Substitutions in a helical minibinder against a DinB-like protein

The target was a DinB-like domain-containing protein from Cytophagales, possibly a single domain of the full protein. The site spanned several helices and the loops and strands beside them.

Target sequence: MKITYQDLTEEILKRTKFCLEFARSIRDISDAKLNHRPTDISWSALECIEHLNRYSEFYLPIFMKEIENKSGASKDYFSTGWLGKKFAESVKPLSEGASKMPTFKSKNPLHQELDPSVIDEFTTDLEAFLKSLNAGLDGVDLDKRVSTTLPIIKLKLGDAMRVYTFHNHRHIEQARKALESY

Starting binder, 73 residues: MSKKLNKDEIREEHYEALLELLKNGKGLNPEEVDDELDKIVEKVAEDHGADSDEEYEEVEDLMVQVLAQMMNQ

Computed backbone of the complex, before any changes:
């Protein structure tokens, strides 16, 4: 699938701003509500955001370095990799038609009461990412393969940015539903 | 004709095969990783009688779901 640099930039900005605005809007909600789990095996809003913070910690240094480097040729589009396209589709928000992820019997969510400063970390990281994108993606090598959180799996930079962005939105919607279950 | 696919059993087989690949696949280049993933999908599809293109794609999509879940740990 070919995606223009303009369409990718607009997609990232739209979803990142949505996540940022949501995170800001919930900052002053009570700790009890922010830590409420819909069920014993579901994440609270803060657990969703803490999970996202680990992805920001991994991916944003990579993305912002490549955006600064502008090591690519001038291009109008990149072509999704097969695995990268499938990953992006699988982590989209459920409201956009992605399937629910299965729960494996050997996995339990970390049961943890978290501090609302988790939200501050998330908003700080997303603000830095948005600032890095001010000049757009022109000249960035979106076909360059970068590491993912799975040790042996690499994706094209454009695919990793899509996965990161869709995954953020997916878990922000999950965080909203956790708050609504209170 | 092919059997109706048991998604839970397919996911469990994918999980075990992917764990082995992640454990033993250090040093593989991206092309070699893609080849190993294709082999896993092909093996799981055979084991579960996924004979049509649609059934094979379903097995493949289930592998991607398992990988995505492993990433979301």
């Amino acid at each position: 699938m070919k995606i223009t640099y303009q369409d990718l930039t607009e997609e990232i900005l739209k979803r990142t701003k949505f996540c940022l605005e949501f995170a800001r809007s919930i900052r002053d909600i009570s700790d009890a509500k922010l830590n409420h789990r819909p069920t014993d095996i579901s994440w609270s809003a803060l657990e969703c955001i803490e999970h996202l913070n680990r992805y920001s910690e991994f991916y944003l240094p990579i993305f912002m370095k490549e955006i600064e480097n502008k090591s690519g040729a001038s291009k109008d589009y990149f072509s999704t990799g097969w695995l990268g396209k499938k990953f992006a589709e699988s982590v989209k928000p459920l409201s956009e038609g992605a399937s629910k992820m299965p729960t494996f019997k050997s996995k339990n969510p970390l049961h943890q009461e978290l501090d609302p400063s988790v939200i501050d970390e998330f908003t700080t990281d997303l603000e830095a990412f948005l600032k890095s994108l001010n000049a757009g993606l022109d000249g960035v090598d979106l076909d360059k393969r970068v590491s993912t959180t799975l040790p042996i799996i690499k994706l094209k930079l454009g695919d990793a940015m899509r996965v990161y962005t869709f995954h953020n939105h997916r878990h922000i919607e999950q965080a909203r539903k956790a708050l609504e279950s209170y | 004709m092919s059997k109706k696919l048991n998604k839970d059993e397919i996911r469990e087989e994918h999980y075990e095969a992917l764990l082995e690949l992640l454990k033993n696949g250090k040093g593989l280049n991206p092309e070699e990783v893609d080849d190993e993933l294709d082999k896993i999908v092909e093996k799981v599809a055979e084991d579960h009688g996924a004979d049509s293109d649609e059934e094979y794609e379903e097995v493949e999509d289930l592998m991607v779901q398992v990988l995505a879940q492993m990433m979301n740990q």

All structures and binding effects here came from a prediction model, not from laboratory measurement. Each mutant was built on and compared with the reference, meaning the best design up to that point.

1. As a result of D8->Q in binder helix 1, predicted affinity held. Aspartate had made no steady contact, and glutamine only grazed target P102. Binder Q69 lost its packing with that proline and N72 its side-chain hydrogen bond to target Y55, at no evident cost. The starting design remained the reference.

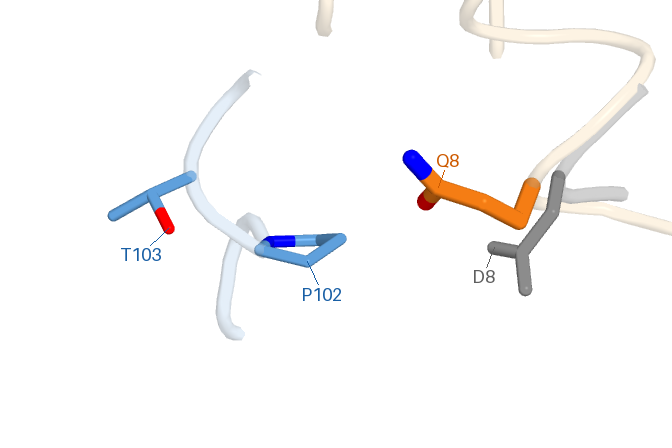
D8->Q beside target P102 and T103, with the old side chain gray, the new one orange and target residues blue. The close-ups each come from a single predicted structure, whose polar contacts are dashed; the discussion ignores those that don't recur across predictions.

2. Binding-wise, the N72->E mutant was predicted to be improved. Near the end of helix 3, asparagine had hydrogen-bonded to target H51, Y55 and H167. Glutamate gave up Y55 but bonded to H51, H167 and H171 and lay against M101. A carboxylate accepts hydrogen bonds well, which probably suited this histidine cluster. This became the reference.

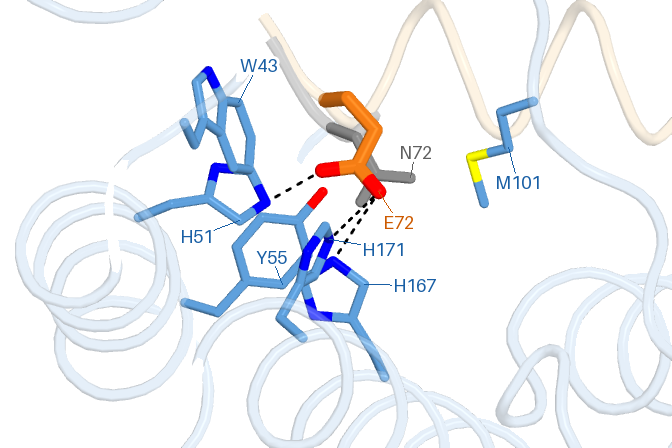
N72->E with target H51, Y55, H167 and H171.

3. The A68->V mutant, modelled with the target, was seemingly a stronger binder. This helix 3 alanine had touched target F87 and M101, and valine also reached V91, likely filling the hydrophobic hollow better. Binder D34 gained a salt bridge to target R145, and binder Q65 met M101. The substitution was carried forward.

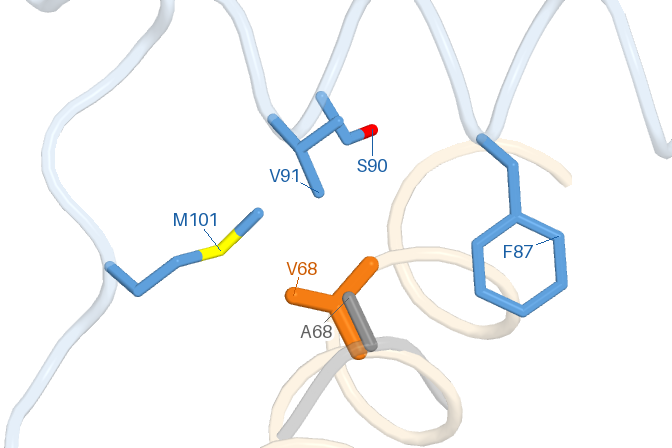
A68->V among target F87, V91 and M101.

4. For L22->M with E72->D, the computed outcome was flat. In helix 1, methionine traded leucine's contacts with target I152 and I153 for L150 and P151 in the same greasy loop. The shorter aspartate held target H51 and H167 but missed H171, suggesting that the acid mattered more than its full reach. Neither was kept.

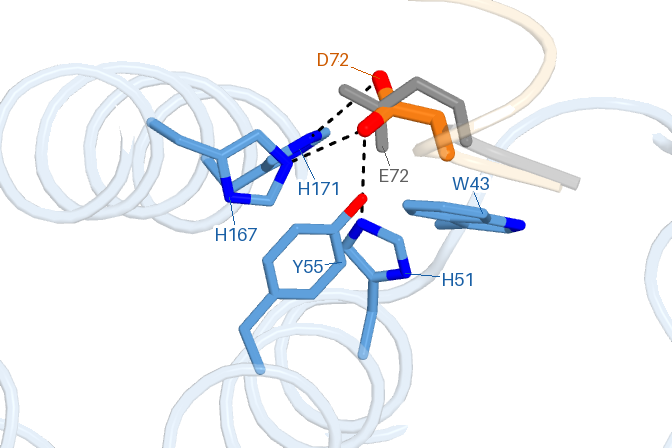
E72->D with target H51, H167 and H171.

5. D61->Q with L67->E, both in helix 3, seemed to hurt predicted binding badly. Glutamine lost aspartate's salt bridge to target K86. Leucine had rested against target F87 and L150, whereas glutamate retained only F87. Putting a charge on that nonpolar surface was plausibly costly, although the two effects could not be separated. Both were dropped.

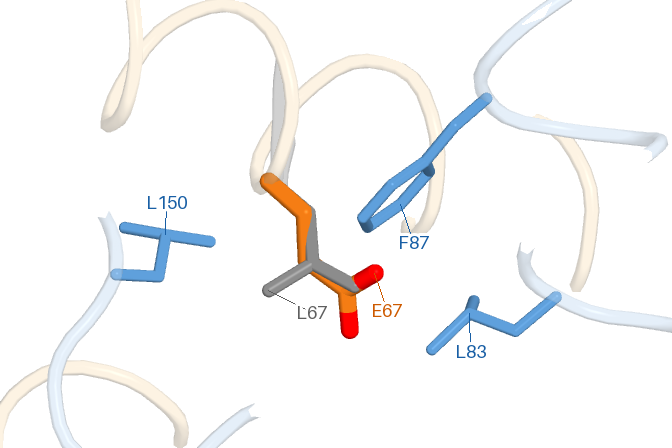
L67->E near target L83, F87 and L150.

6. The G25->V mutant was predicted to bind far less strongly than the reference. Valine pressed against target I152, which the loop glycine had only skimmed, but binder M63 and M71 lost target W82 and Y55, respectively. The contacts did not fully explain so large a drop; perhaps the loop needed glycine's backbone freedom. Glycine stayed.

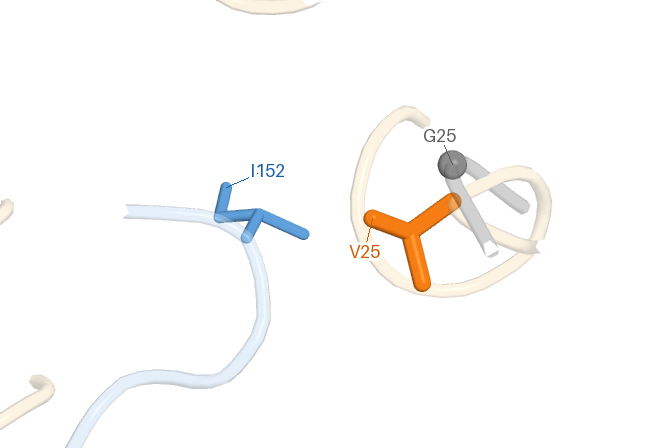
G25->V next to target I152.

7. With V64->I in helix 3, predicted affinity held. Valine had leaned on target K86, and the larger isoleucine added F87, while the bridge from binder D34 to target R145 disappeared. The extra nonpolar bulk brought no net gain, so valine was retained.

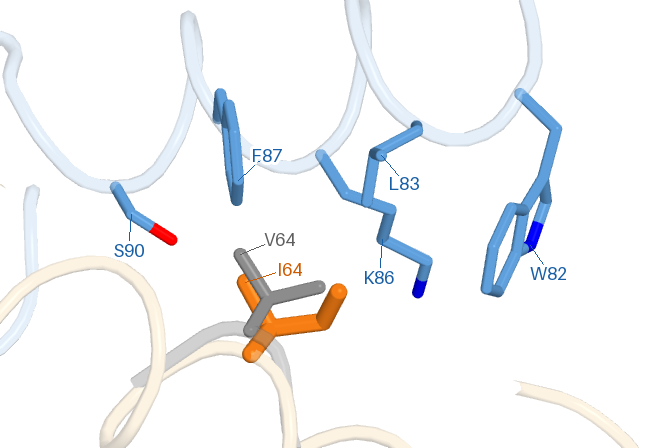
V64->I with target K86 and F87.

8. The V64->D, Q65->L mutant was impaired in the binding prediction. Aspartate lay against target K86, as valine had, without forming a salt bridge. Next along helix 3, leucine gave up glutamine's contact with target M101 and merely brushed P102. Binder M63 and L67 also lost hydrophobic contacts. Either substitution could have been responsible, and neither was kept.

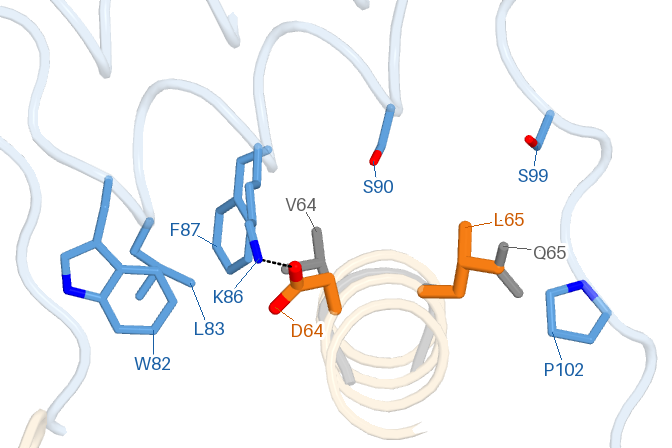
V64->D and Q65->L near target K86, F87 and P102.

9. Modelled in the complex, the D53->P, M71->Q mutant seemed no different as a binder. Both positions were in helix 3, and 53 had no steady target contact before or after. Glutamine preserved methionine's backbone hydrogen bond to target Y55 and its packing with Y55 and L150, adding F87 and hydrogen bonds to Y55 and T149. These may have offset burying a polar group. The reference stood.

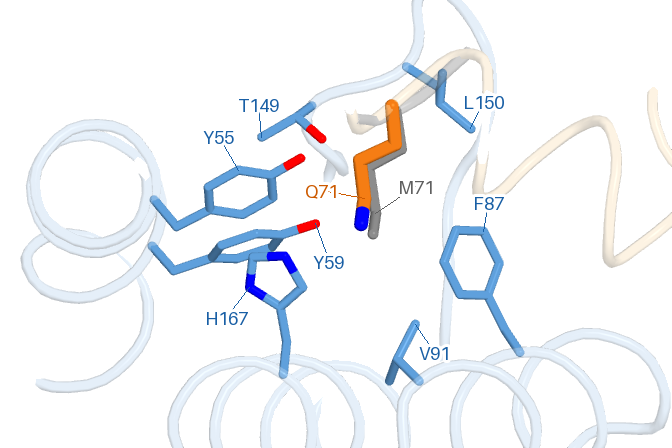
M71->Q among target Y55, F87, T149 and L150.

10. The computed outcome of V64->I with E72->I was negative for binding. I64 spread from target K86 onto W82 and F87. I72 touched target V91 and H167, but only a backbone bond to H51 replaced glutamate's hydrogen bonds to the histidines. Since V64->I alone had been neutral, losing the carboxylate was the likelier cause. The pair was discarded.

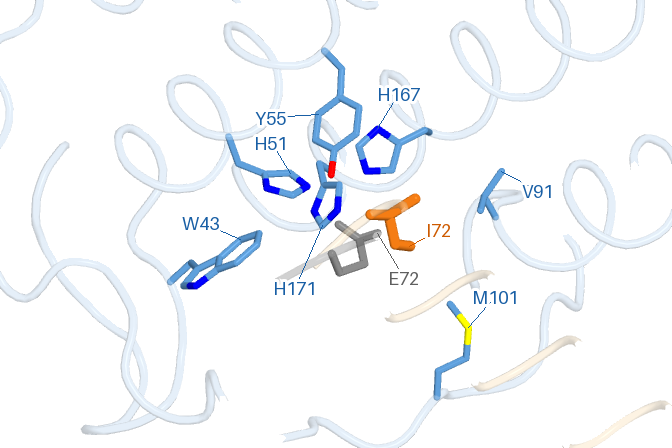
E72->I with target H51, V91, H167 and H171.

11. K26->V with M63->I appeared to hurt modelled binding. Loop position 26 only grazed target I152 with either residue. In helix 3, methionine had lain against target W82, which the shorter, branched isoleucine no longer reached steadily. That loss, or the vanished bridge from binder D34 to target R145, may have contributed. Neither substitution was retained.

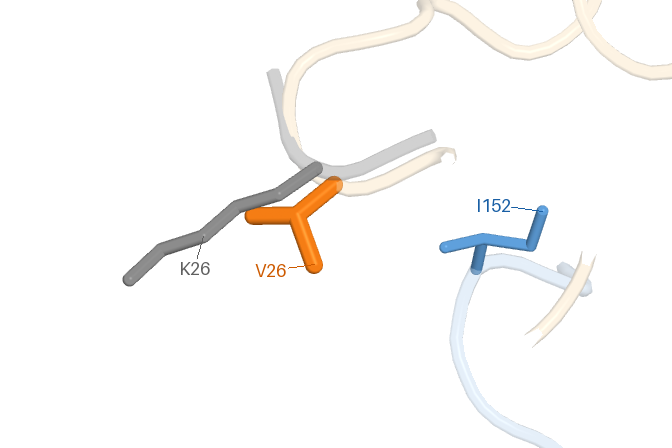
K26->V beside target I152.

12. The E57->M mutant was expected to bind about as strongly as the reference. This helix 3 glutamate had formed a salt bridge with target K86, and methionine found no steady partner. Binder E60 took up a bridge to that lysine, apparently compensating. The reference was unchanged.

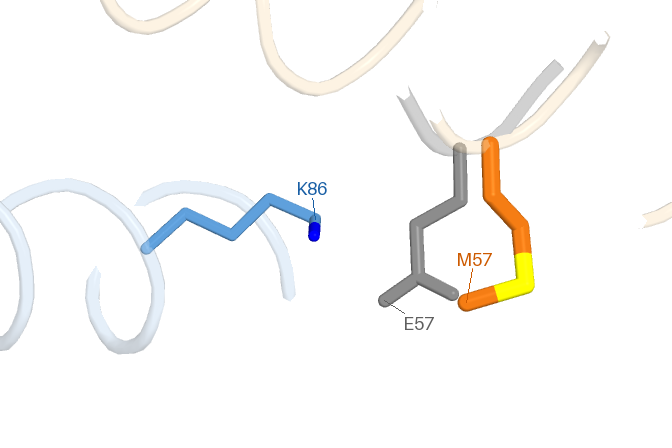
E57->M near target K86.

13. As a result of D38->Q with Q73->E, predicted affinity increased. In helix 2, the longer, neutral glutamine settled against target W82, which aspartate had scarcely reached, and binder L37 joined it. The terminal glutamate touched target K107, as glutamine had, with a favorable charge but no salt bridge. Binder E60 also bridged to target K86. Credit could not be divided, and both were carried forward.

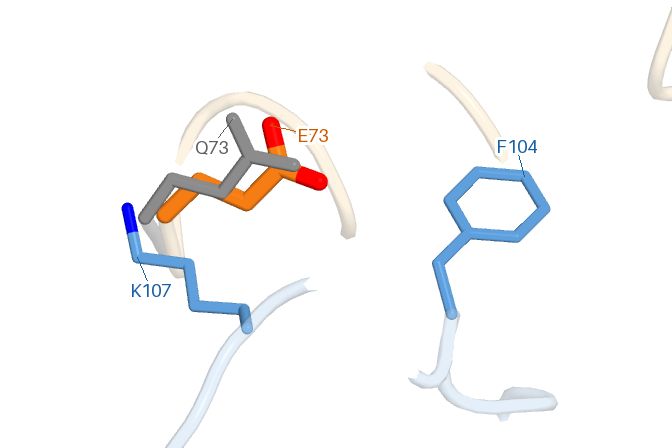
Q73->E with target F104 and K107.

14. Predicted binding of the L37->R, D61->K mutant was impaired. Arginine in helix 2 kept leucine's contact with target W82, but binder Q38 lost its own. K61 left the interface, and the salt bridges from binder positions 57 and 61 to target K86 disappeared. Repulsion between the lysines was a plausible contributor. Both were rejected.

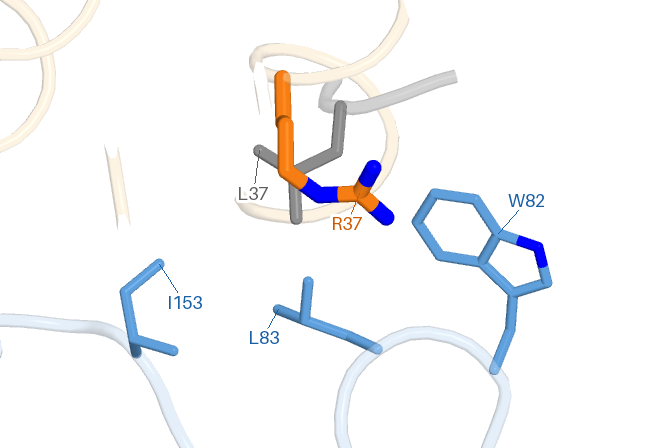
L37->R beside target W82, L83 and I153.

15. In the model, the E60->P mutant was seemingly a weaker binder. Glutamate had lain along target K86 and formed a salt bridge with it, whereas proline hardly met K86 or W82. Lacking a backbone NH, proline may also have strained helix 3. Glutamate stayed.

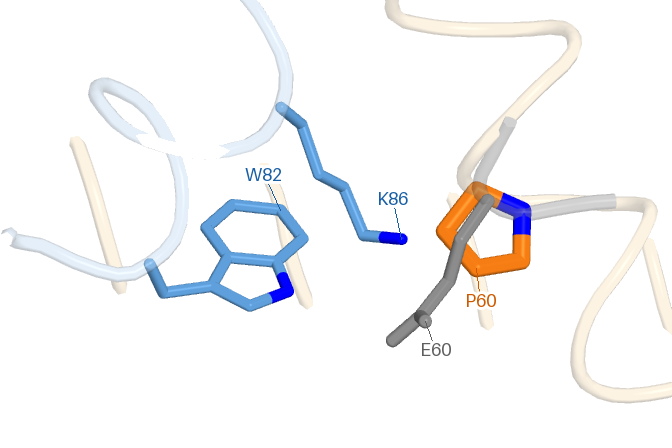
E60->P with target W82 and K86.

16. Against the reference, D34->E with M70->I was computed to be positive for binding. The longer acid in helix 2 kept the salt bridge to target R145 and also reached W82. In helix 3, isoleucine sat against target L150, which methionine had only skimmed. Binder L37 gained target L83, and binder E60 hydrogen-bonded to W82. Fuller coverage of these nonpolar residues probably helped, though neither substitution was tested alone. This became the reference.

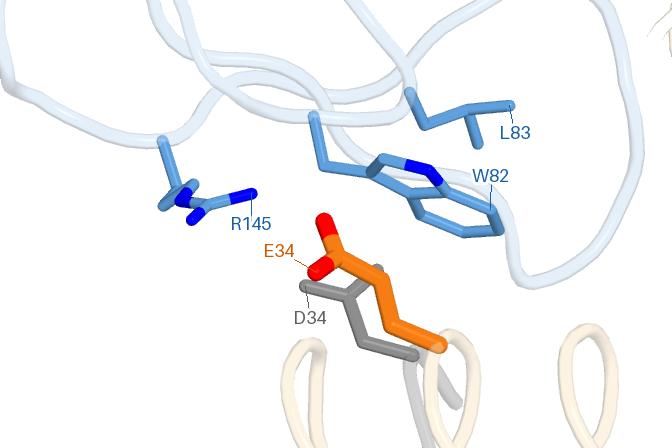
D34->E with target W82, L83 and R145.

17. V64->I, applied to this newer reference, seemed neutral for predicted binding. Isoleucine touched only target K86, like valine, while binder E60 lost its packing against that lysine. Added bulk again offered nothing, and valine was kept.

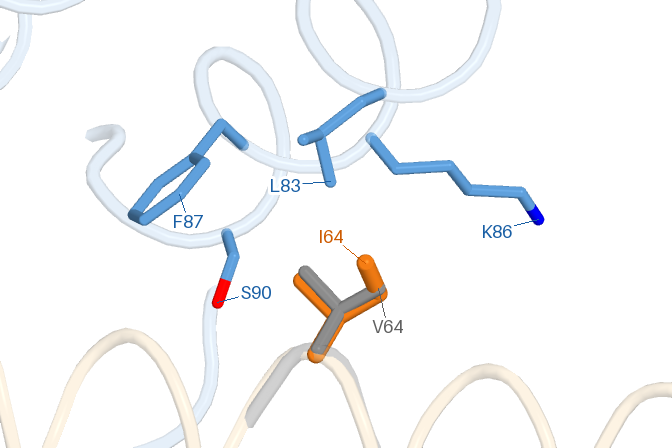
V64->I near target L83, K86 and F87.

The best design overall was mutant 16, carrying D34->E, D38->Q, A68->V, M70->I, N72->E and Q73->E. It was predicted to bind far better than the starting design, with a confidently modelled interface.

Final sequence: MSKKLNKDEIREEHYEALLELLKNGKGLNPEEVEDELQKIVEKVAEDHGADSDEEYEEVEDLMVQVLVQIMEE

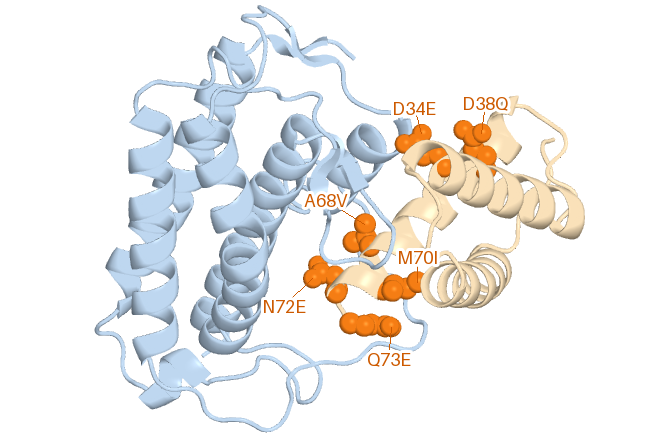
The final complex, with the target pale blue, the binder pale orange and side chains that differ from the start as orange spheres.

For this target, the predictions favored a binder whose helix 3 presented an acid at 72 to target H51, H167 and H171, and valine at 68 to F87, V91 and M101. Binder L67, I70 and M71 covered target L150 and its nonpolar surroundings, although glutamine appeared tolerable at 71. Valine sufficed at 64.

Around target W82, the favored design placed E34, L37, Q38, E60 and M63, with side chains long enough to reach the ring. Its acids met the target's basic residues, E34 pairing with R145, and E60 and D61 with K86, while E57 was dispensable. Nonpolar L21, L22 and V33 lay against the target's I152 loop, and R11 and Y15 against P102 and F104.

The clearest things to avoid, according to the predictions, were valine in place of binder G25, proline at 60 and a hydrophobic residue at 72. Charge at 67, loss of the acid at 61 and isoleucine at 63 also looked unfavorable, but each was seen only alongside another substitution.